Design review of an antibody Fv against a Chloroflexota nucleotidyltransferase family protein

The target was a nucleotidyltransferase family protein from a Chloroflexota bacterium, possibly one domain of it.

Target sequence: MGIDEVIGSKRQAVLDLAEKHGAKNLRVFGSVARGEAGPDSDIDLLVEWDMARISAWGGSRLDIELQHLLGRPVDITTENGLHWYIREQVLSEAVAL

Starting Fv: VH: EVQLVESGGGLVQPGGSLRLSCAASGYTSKYYAMNWVRQAPGKGLEWVGMIAPVYDDTRYNQKFKDRFTISVDKSKNTLYLQMNSLRAEDTAVYYCARQPLMGPVKGFQYWGQGTLVTVSS VL: DIQMTQSPSSLSASVGDRVTITCRASKTIDNLLAWYQQKPGKAPKLLIYSASNLQSGVPSRFSGSGSGTDFTLTISSLQPEDFATYYCQQDYSLPFTFGQGTKVEIK

Here is the predicted structure of the unmutated complex.
């Protein structure tokens, strides 16, 4: 399964929820981006945090809210969160929402 | 919580073989490297090699490449180190260590207790 | 291979002392350096990653600094539980390499 099967018509709802939490420039990577997702596959997201809009606690509930919206676990990271060992592979397969 | 437990250490004669296991438990992202690190008695830490299971990518310290093989059984969350043609200088405690490849932490965050390999005639 | 050289190899200190350990890389490793603590008979424990970031659960008396080739671990006020061996490790390139260790002993 790829992005269209996993996210489908909920794309705008995902973008709206990310905006609410101060996340922008959302990209999908991993098995969903490669079209290889199974029924139980996680959704792997790259984001950029807007520091002016991030909550005072610094914690993110975006992954929990996206899991409720999409019915799958959602793993969220940034480019700086990628170890150099995997960065090139992740960035090359990433697909913008 | 992530837990790592090594096993399979023991006494072996020079030229012999031994397979170490590292059983992992706890929730983990699939973006990680599993490392083998050894420590000879009274000495420092030496990296043996690693595997990144998400890409089936294995890397070795070239010192060991001909004699040691790293593998993983993803269904059992178990890492293996196959050691062949063992020598007295391979006597050490062997640790497995988990390194996240995604997220803020960049070091070897989780370590097992180690398993002792003694190579002696 | 990137060689990591720690200084000193050992030191004696009293509870309450400020302790400084240095680590030098044979070539630039940016900020990709970790510090570990190891007590006898135990596995190493991650203290600091990316040169200066304190691992969760590590006391604030530990701090790290440096970039490029020269790095420092500082313990601001040594406690009884801090007597151990400390290792630096570069996370810049394979093979990953460790310093030879610094043993911190009670005076």
């Amino acid at each position: 399964m790829g992005i269209d099967e996993v996210i489908g018509s909920k794309r705008q709802a995902v973008l709206d929820l990310a905006e609410k939490h101060g996340a922008k420039n959302l990209r999908v990577f991993g098995s969903v981006a490669r079209g290889e997702a199974g029924p139980d596959s996680d959704i792997d997201l790259l984001v950029e945090w807007d520091m002016a809009r991030i909550s005072a606690w610094g914690g993110s509930r975006l992954d929990i809210e996206l899991q409720h919206l999409l019915g799958r676990p959602v793993d969220i990271t940034t480019e700086n969160g990628l170890h150099w060992y995997i960065r090139e592979q992740v960035l090359s397969e990433a697909v913008a929402l | 919580e992530v837990q790592l437990v090594e096993s399979g250490g023991g006494l072996v004669q020079p030229g012999g073989s031994l397979r170490l296991s590292c059983a992992a438990s706890g929730y983990t992202s699939k973006y990680y490297a599993m490392n083998w690190v050894r420590q000879a008695p009274g000495k420092g830490l030496e990296w043996v090699g690693m595997i990144a299971p998400v890409y089936d990518d294995t890397r070795y310290n070239q010192k060991f490449k001909d004699r040691f093989t790293i593998s993983v059984d993803k269904s059992k969350n178990t890492l293996y180190l196959q050691m062949n043609s063992l020598r007295a200088e391979d006597t050490a405690v062997y640790y497995c260590a988990r390194q996240p490849l995604m997220g803020p932490v960049k070091g070897f965050q989780y370590w097992g207790q180690g398993t002792l390999v003694t190579v002696s005639s | 291979d990137i060689q990591m050289t720690q200084s000193p190899s050992s030191l004696s200190a009293s509870v309450g002392d400020r302790v400084t350990i240095t680590c030098r890389a044979s070539k630039t490793i940016d900020n990709l350096l970790a510090w570990y603590q190891q007590k006898p008979g135990k596995a190493p424990k991650l203290l600091i990653y990316s040169a200066s970031n304190l691992q969760s659960g590590v006391p604030s008396r530990f701090s790290g600094s440096g970039s490029g080739t020269d790095f420092t671990l500082t313990i601001s006020s040594l406690q009884p539980e801090d007597f151990a061996t400390y290792y630096c490790q570069q996370d810049y390139s394979l093979p990953f390499t460790f310093g030879q260790g610094t043993k911190v002993e009670i005076k």

The site comprised the loop and helical residues from N80 to E93, together with F29, D44 and T77 on strands. Binder residues carry HC (heavy chain) or LC (light chain), numbered sequentially along each chain; unprefixed residues belong to the target. Every structure and outcome here was computed, and none came from an assay. Each mutant was built on and compared with the best design so far, the incumbent.

The first mutant combined HC S29P and HC L101P. The serine had no steady contact, while the leucine lay against H83, Y85 and I86 and shared a backbone hydrogen bond with H83. The binder was predicted to hold the target far more loosely than the incumbent did. No reliable pose emerged. Proline lacks an amide hydrogen and restricts the backbone, which may have disrupted the pairing with H83.

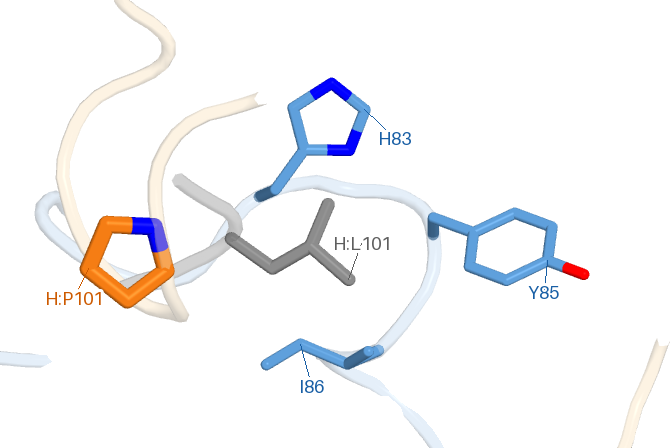
HC L101P, laid onto the earlier design's pose beside H83, Y85 and I86, with the old side chain gray, the new one orange and target residues blue. Only one of the repeated predictions is pictured each time, with dashes for its possible hydrogen bonds; the text follows the consensus of the predictions, so the two can differ.

HC R59F and HC G103Y replaced an arginine hydrogen-bonded to Y85 and a glycine paired with the backbone of G81. Predicted affinity was far lower, and the complex could not be placed with confidence. The glycine's close approach may have left no room for a ring.

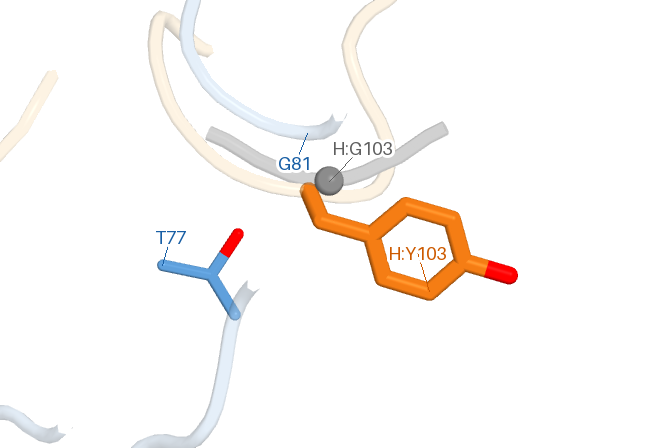
HC G103Y with T77 and G81.

Next came HC P100E, at a proline that grazed H83, and HC M102I, at a methionine resting on T77. The pair tended to leave modelled binding alone. The glutamate found no steady partner, while the isoleucine reached F29, T77, L82 and I86. That wider nonpolar contact brought no net gain, and the incumbent stayed.

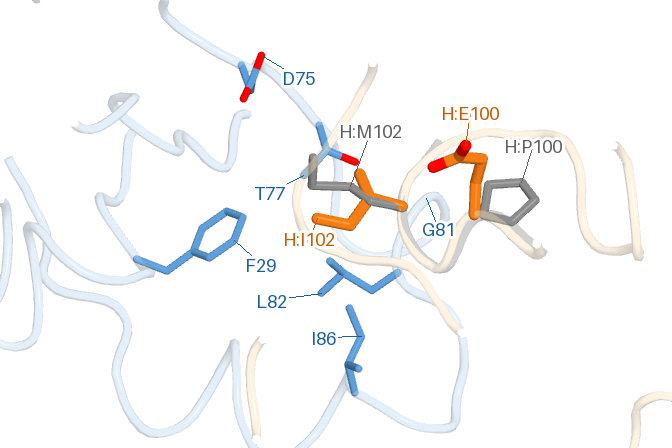
HC M102I and HC P100E with F29, T77, L82 and I86.

HC Y31I replaced a tyrosine that touched F29, D44 and I86 and hydrogen-bonded to D44, while LC Y92I replaced one at the fringe of W84. Together they appeared to impair predicted binding. Both isoleucines made only glancing contact. HC Y55 gained a hydrogen bond to E93, but the HC K30 salt bridge to D44 and the HC R59 bond to Y85 disappeared. Losing both polar partners of D44 was a plausible cost.

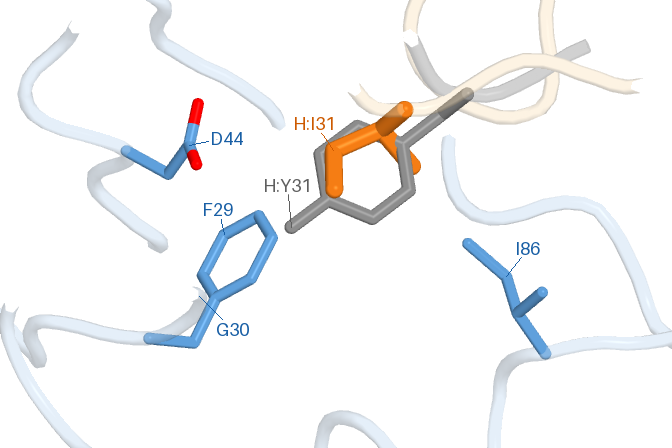
HC Y31I with F29, D44 and I86.

HC A52F, HC D57Y and HC P100S altered a light contact with Y85, a hydrogen bond to Y85 and a light contact with H83, respectively. The modelled grip was far looser than the incumbent's, with no dependable pose. Two new rings may have crowded Y85.

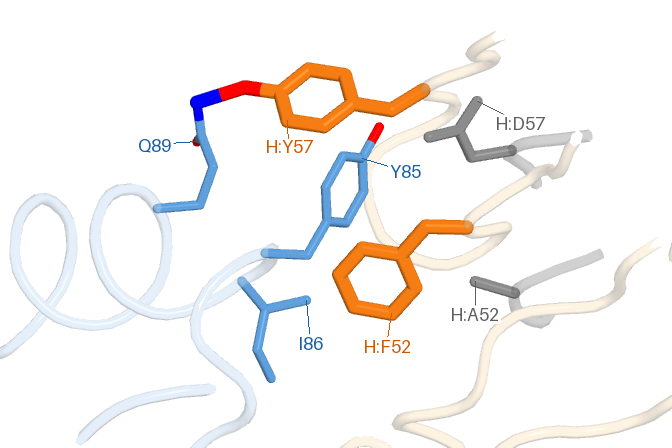
HC A52F and HC D57Y with Y85, I86 and Q89.

The next mutant carried HC Y55K, HC Q109D and LC D91E. The tyrosine had leaned on I86 and Q89, the glutamine had no regular partner, and the aspartate had hydrogen-bonded to H83 and, through backbone, to W84. Computed affinity fell steeply, and the pose was uncertain. Glutamate kept the charge, but its extra length may have spoiled the fit against H83.

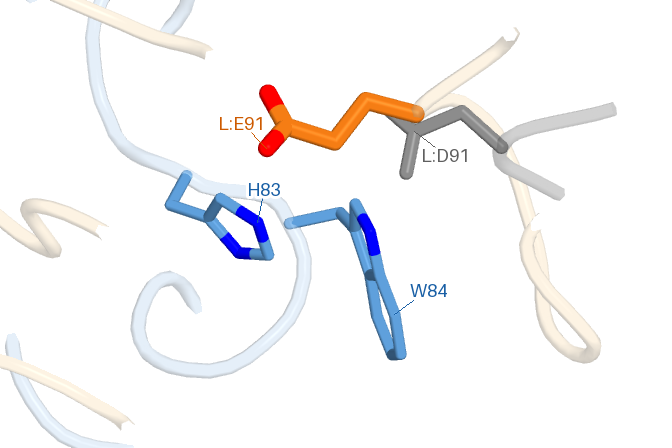
LC D91E with H83 and W84.

HC L101I, LC L32H and LC D91G changed the leucine spanning H83, Y85 and I86, a leucine skimming W84, and the aspartate bonded to H83 and W84. The set worsened predicted binding greatly and yielded no trustworthy pose. Isoleucine branches next to the backbone and glycine has no carboxylate, so the fit around H83 may have suffered from both sides.

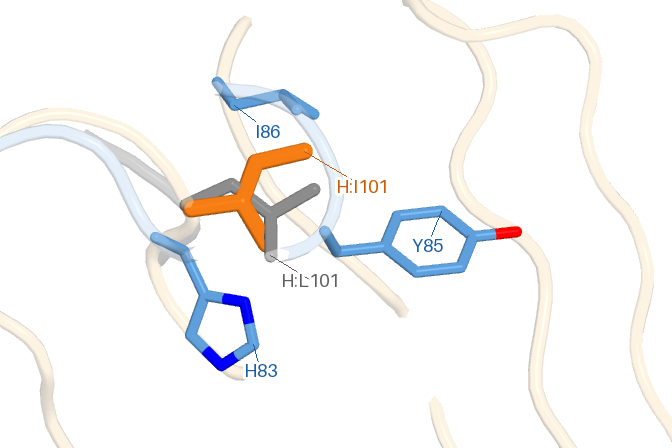
HC L101I, laid onto the earlier design's pose, with H83, Y85 and I86.

HC M102I returned with HC K106R. The methionine had contacted T77, and the lysine had hydrogen-bonded to the backbone of N80 and G81. These changes appeared to improve modelled binding, and the mutant became the incumbent. The isoleucine again met F29, T77, L82 and I86, while the arginine kept the N80 bond and lay against H83. The HC K30 salt bridge and the HC R59 hydrogen bond were lost. The same isoleucine had brought no gain alongside HC P100E, so the arginine's broad, flat end may have helped, alone or in combination.

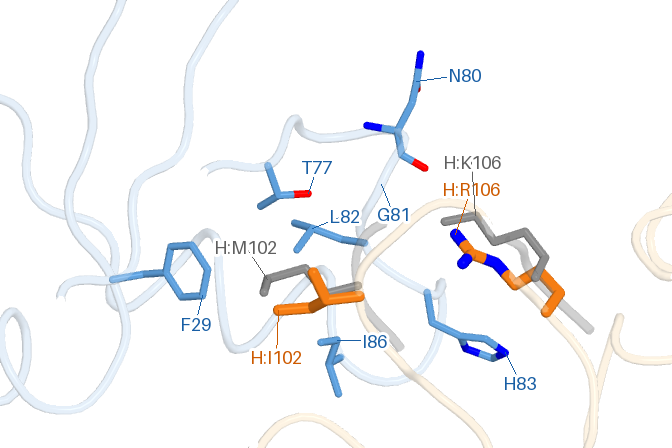
HC M102I and HC K106R with F29, T77, N80, L82, H83 and I86.

HC A52V, HC Y55L and LC L32Y replaced an alanine brushing Y85, the tyrosine on I86 and Q89, and the leucine at the edge of W84. The binder was expected to hold on more loosely than the incumbent. The valine and new leucine both met Y85, and HC R59 regained its bond there. However, HC L55 missed I86, LC Y32 had no steady contact, and HC Y31 let go of D44. Extra contact with Y85 apparently did not repay those losses.

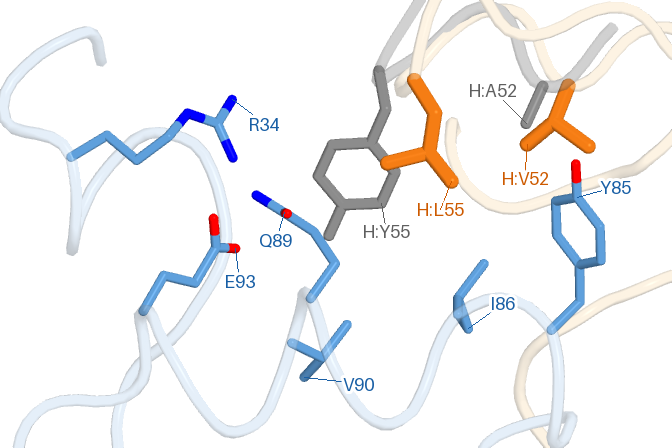
HC Y55L and HC A52V with Y85, I86 and Q89.

HC Y31E, LC S93W and LC L94D changed the tyrosine on F29 and D44, a serine just reaching W84, and a leucine set against W84. Predicted affinity was much lower, with no settled pose. Placing one acid near D44 and another against a tryptophan ring was probably unfavorable.

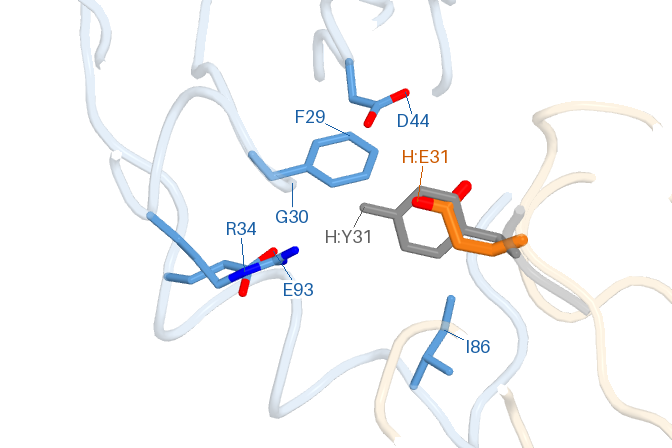
HC Y31E, laid onto the earlier design's pose, with F29, D44 and I86.

HC T58I, HC Q99L and HC P100E replaced a threonine with no steady contact, a glutamine hydrogen-bonded to H83, and the proline grazing H83. The trio tended to improve computed binding and was carried forward as the new incumbent. The leucine sat against H83, the glutamate only brushed it, and the isoleucine stayed clear of the target. The HC K30 salt bridge returned, and HC L101 regained contact with Y85. Nonpolar cover may have suited this side of the histidine, though no change was isolated.

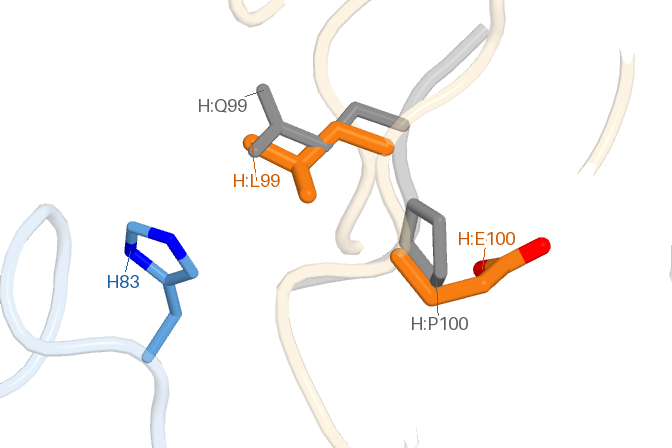
HC Q99L and HC P100E with H83.

HC L101P was then paired with LC L94F, altering the leucine bonded to H83's backbone and the leucine against W84. The predicted hold was far weaker than the incumbent's, and no credible pose resulted. This echoed the earlier proline mutant, although the bulkier phenylalanine could also have contributed.

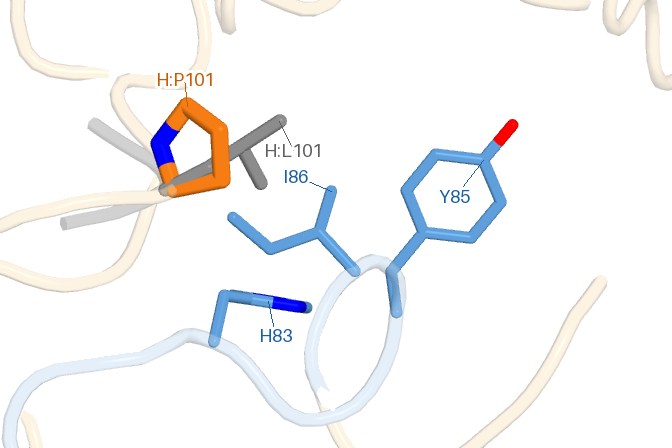
HC L101P with H83, Y85 and I86.

HC Y31R, HC A52P and HC D57S changed the tyrosine on F29 and D44, the alanine near Y85, and the aspartate bonded to Y85. Modelled affinity dropped sharply. The arginine formed a salt bridge with D44, but HC K30 lost its own and the F29 contact vanished. The proline met Y85, which the serine scarcely reached. The mutant seemingly traded one salt bridge for another while giving up a ring contact and hydrogen bonds.

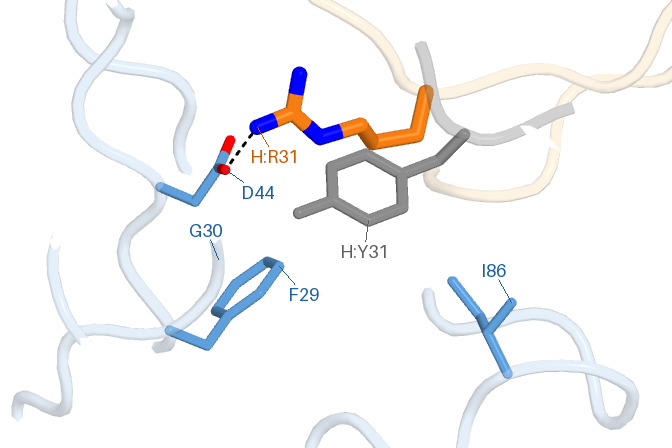
HC Y31R with F29, D44 and I86.

HC Y31F removed the hydroxyl from the tyrosine bonded to D44, and HC L99A shortened the leucine against H83. The pair worsened predicted binding severely, leaving the pose unresolved. The missing hydroxyl, a gap beside H83, or both may have been responsible.

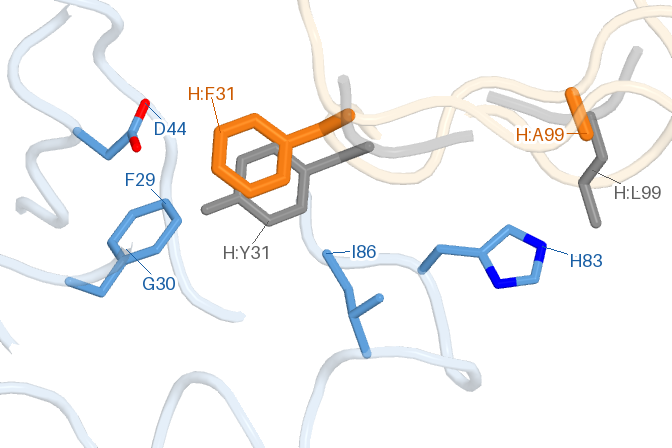
HC Y31F and HC L99A with F29, D44 and H83.

HC L99M, HC R106Q and LC F96L replaced the leucine on H83, the arginine on H83 and the N80 and L82 backbone, and a phenylalanine against W84. They appeared to have no net effect on computed binding, so the incumbent stayed. Methionine kept the H83 contact, glutamine had no steady partner, and the new leucine only skimmed W84. HC A33 and HC A52 closed on Y85, the latter adding a backbone hydrogen bond. Those gains, and removing a positive charge near R87, may have offset the losses.

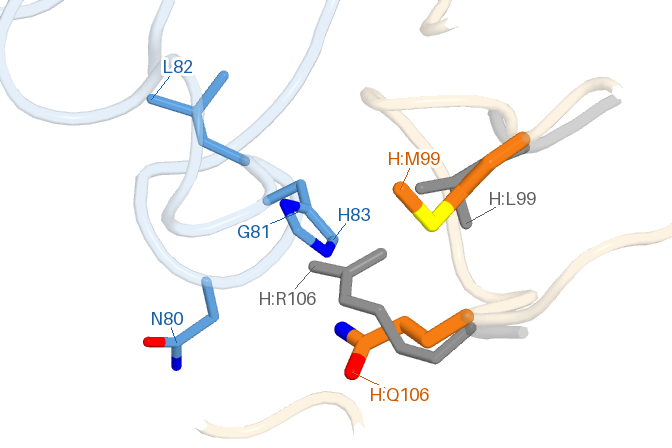
HC R106Q and HC L99M with N80, L82 and H83.

HC Y31I, HC Y55H and HC G103I changed the tyrosine on F29 and D44, the tyrosine on I86 and Q89, and the glycine paired with G81. The binder was predicted to hold on far more loosely, with no convincing pose. The loss was larger than in the earlier HC Y31I mutant, consistent with added crowding at G81, though the other changes differed too.

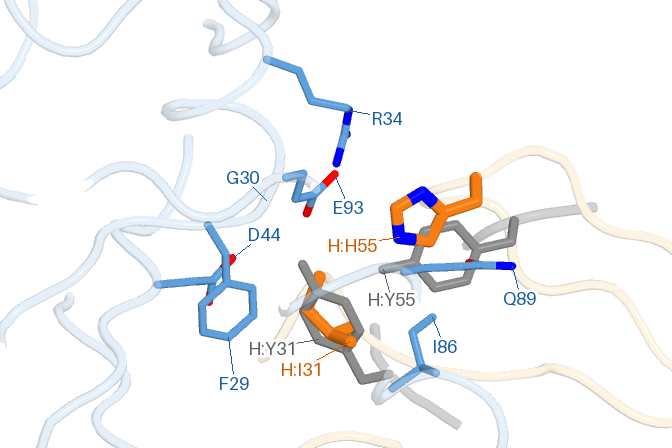
HC Y55H and HC Y31I with F29, D44, I86 and Q89.

The best design overall carried HC T58I, HC Q99L, HC P100E, HC M102I and HC K106R. Its predicted binding was far better than the start's, and its modelled interface was moderately confident.

Final Fv: VH: EVQLVESGGGLVQPGGSLRLSCAASGYTSKYYAMNWVRQAPGKGLEWVGMIAPVYDDIRYNQKFKDRFTISVDKSKNTLYLQMNSLRAEDTAVYYCARLELIGPVRGFQYWGQGTLVTVSS VL: DIQMTQSPSSLSASVGDRVTITCRASKTIDNLLAWYQQKPGKAPKLLIYSASNLQSGVPSRFSGSGSGTDFTLTISSLQPEDFATYYCQQDYSLPFTFGQGTKVEIK

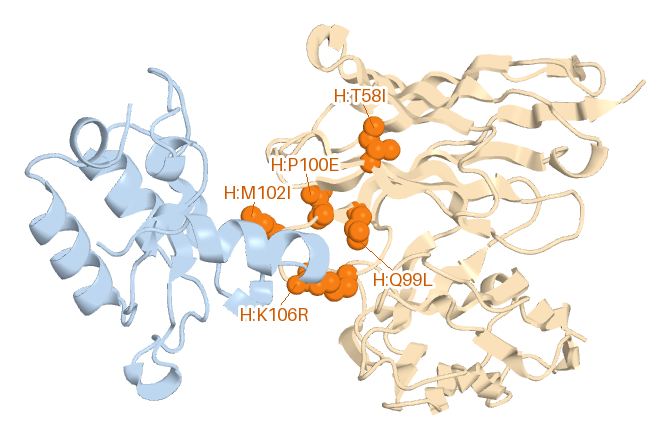
The whole final complex, with the target pale blue, the binder pale orange and side chains that differ from the start as orange spheres.

Every mutant combined changes, so preferences at single positions remained inferences. The predictions favored surrounding H83 with leucine or methionine at HC 99, leucine at HC 101 and aspartate at LC 91, while glycine at HC 103 preserved the backbone pairing with G81. Isoleucine at HC 102 suited the patch formed by F29, T77, L82 and I86. Arginine at HC 106 was useful but apparently replaceable.

Around that center, the models favored HC Y31 and HC K30 facing D44, HC Y55 over I86 and Q89, HC D57 bonded to Y85, and nonpolar side chains at LC 94 and LC 96 against W84. They argued against proline at HC 101, bulk at HC 103, acids facing D44 or the W84 ring, and replacing HC Y31, for which even phenylalanine appeared only in a mutant predicted to bind far worse.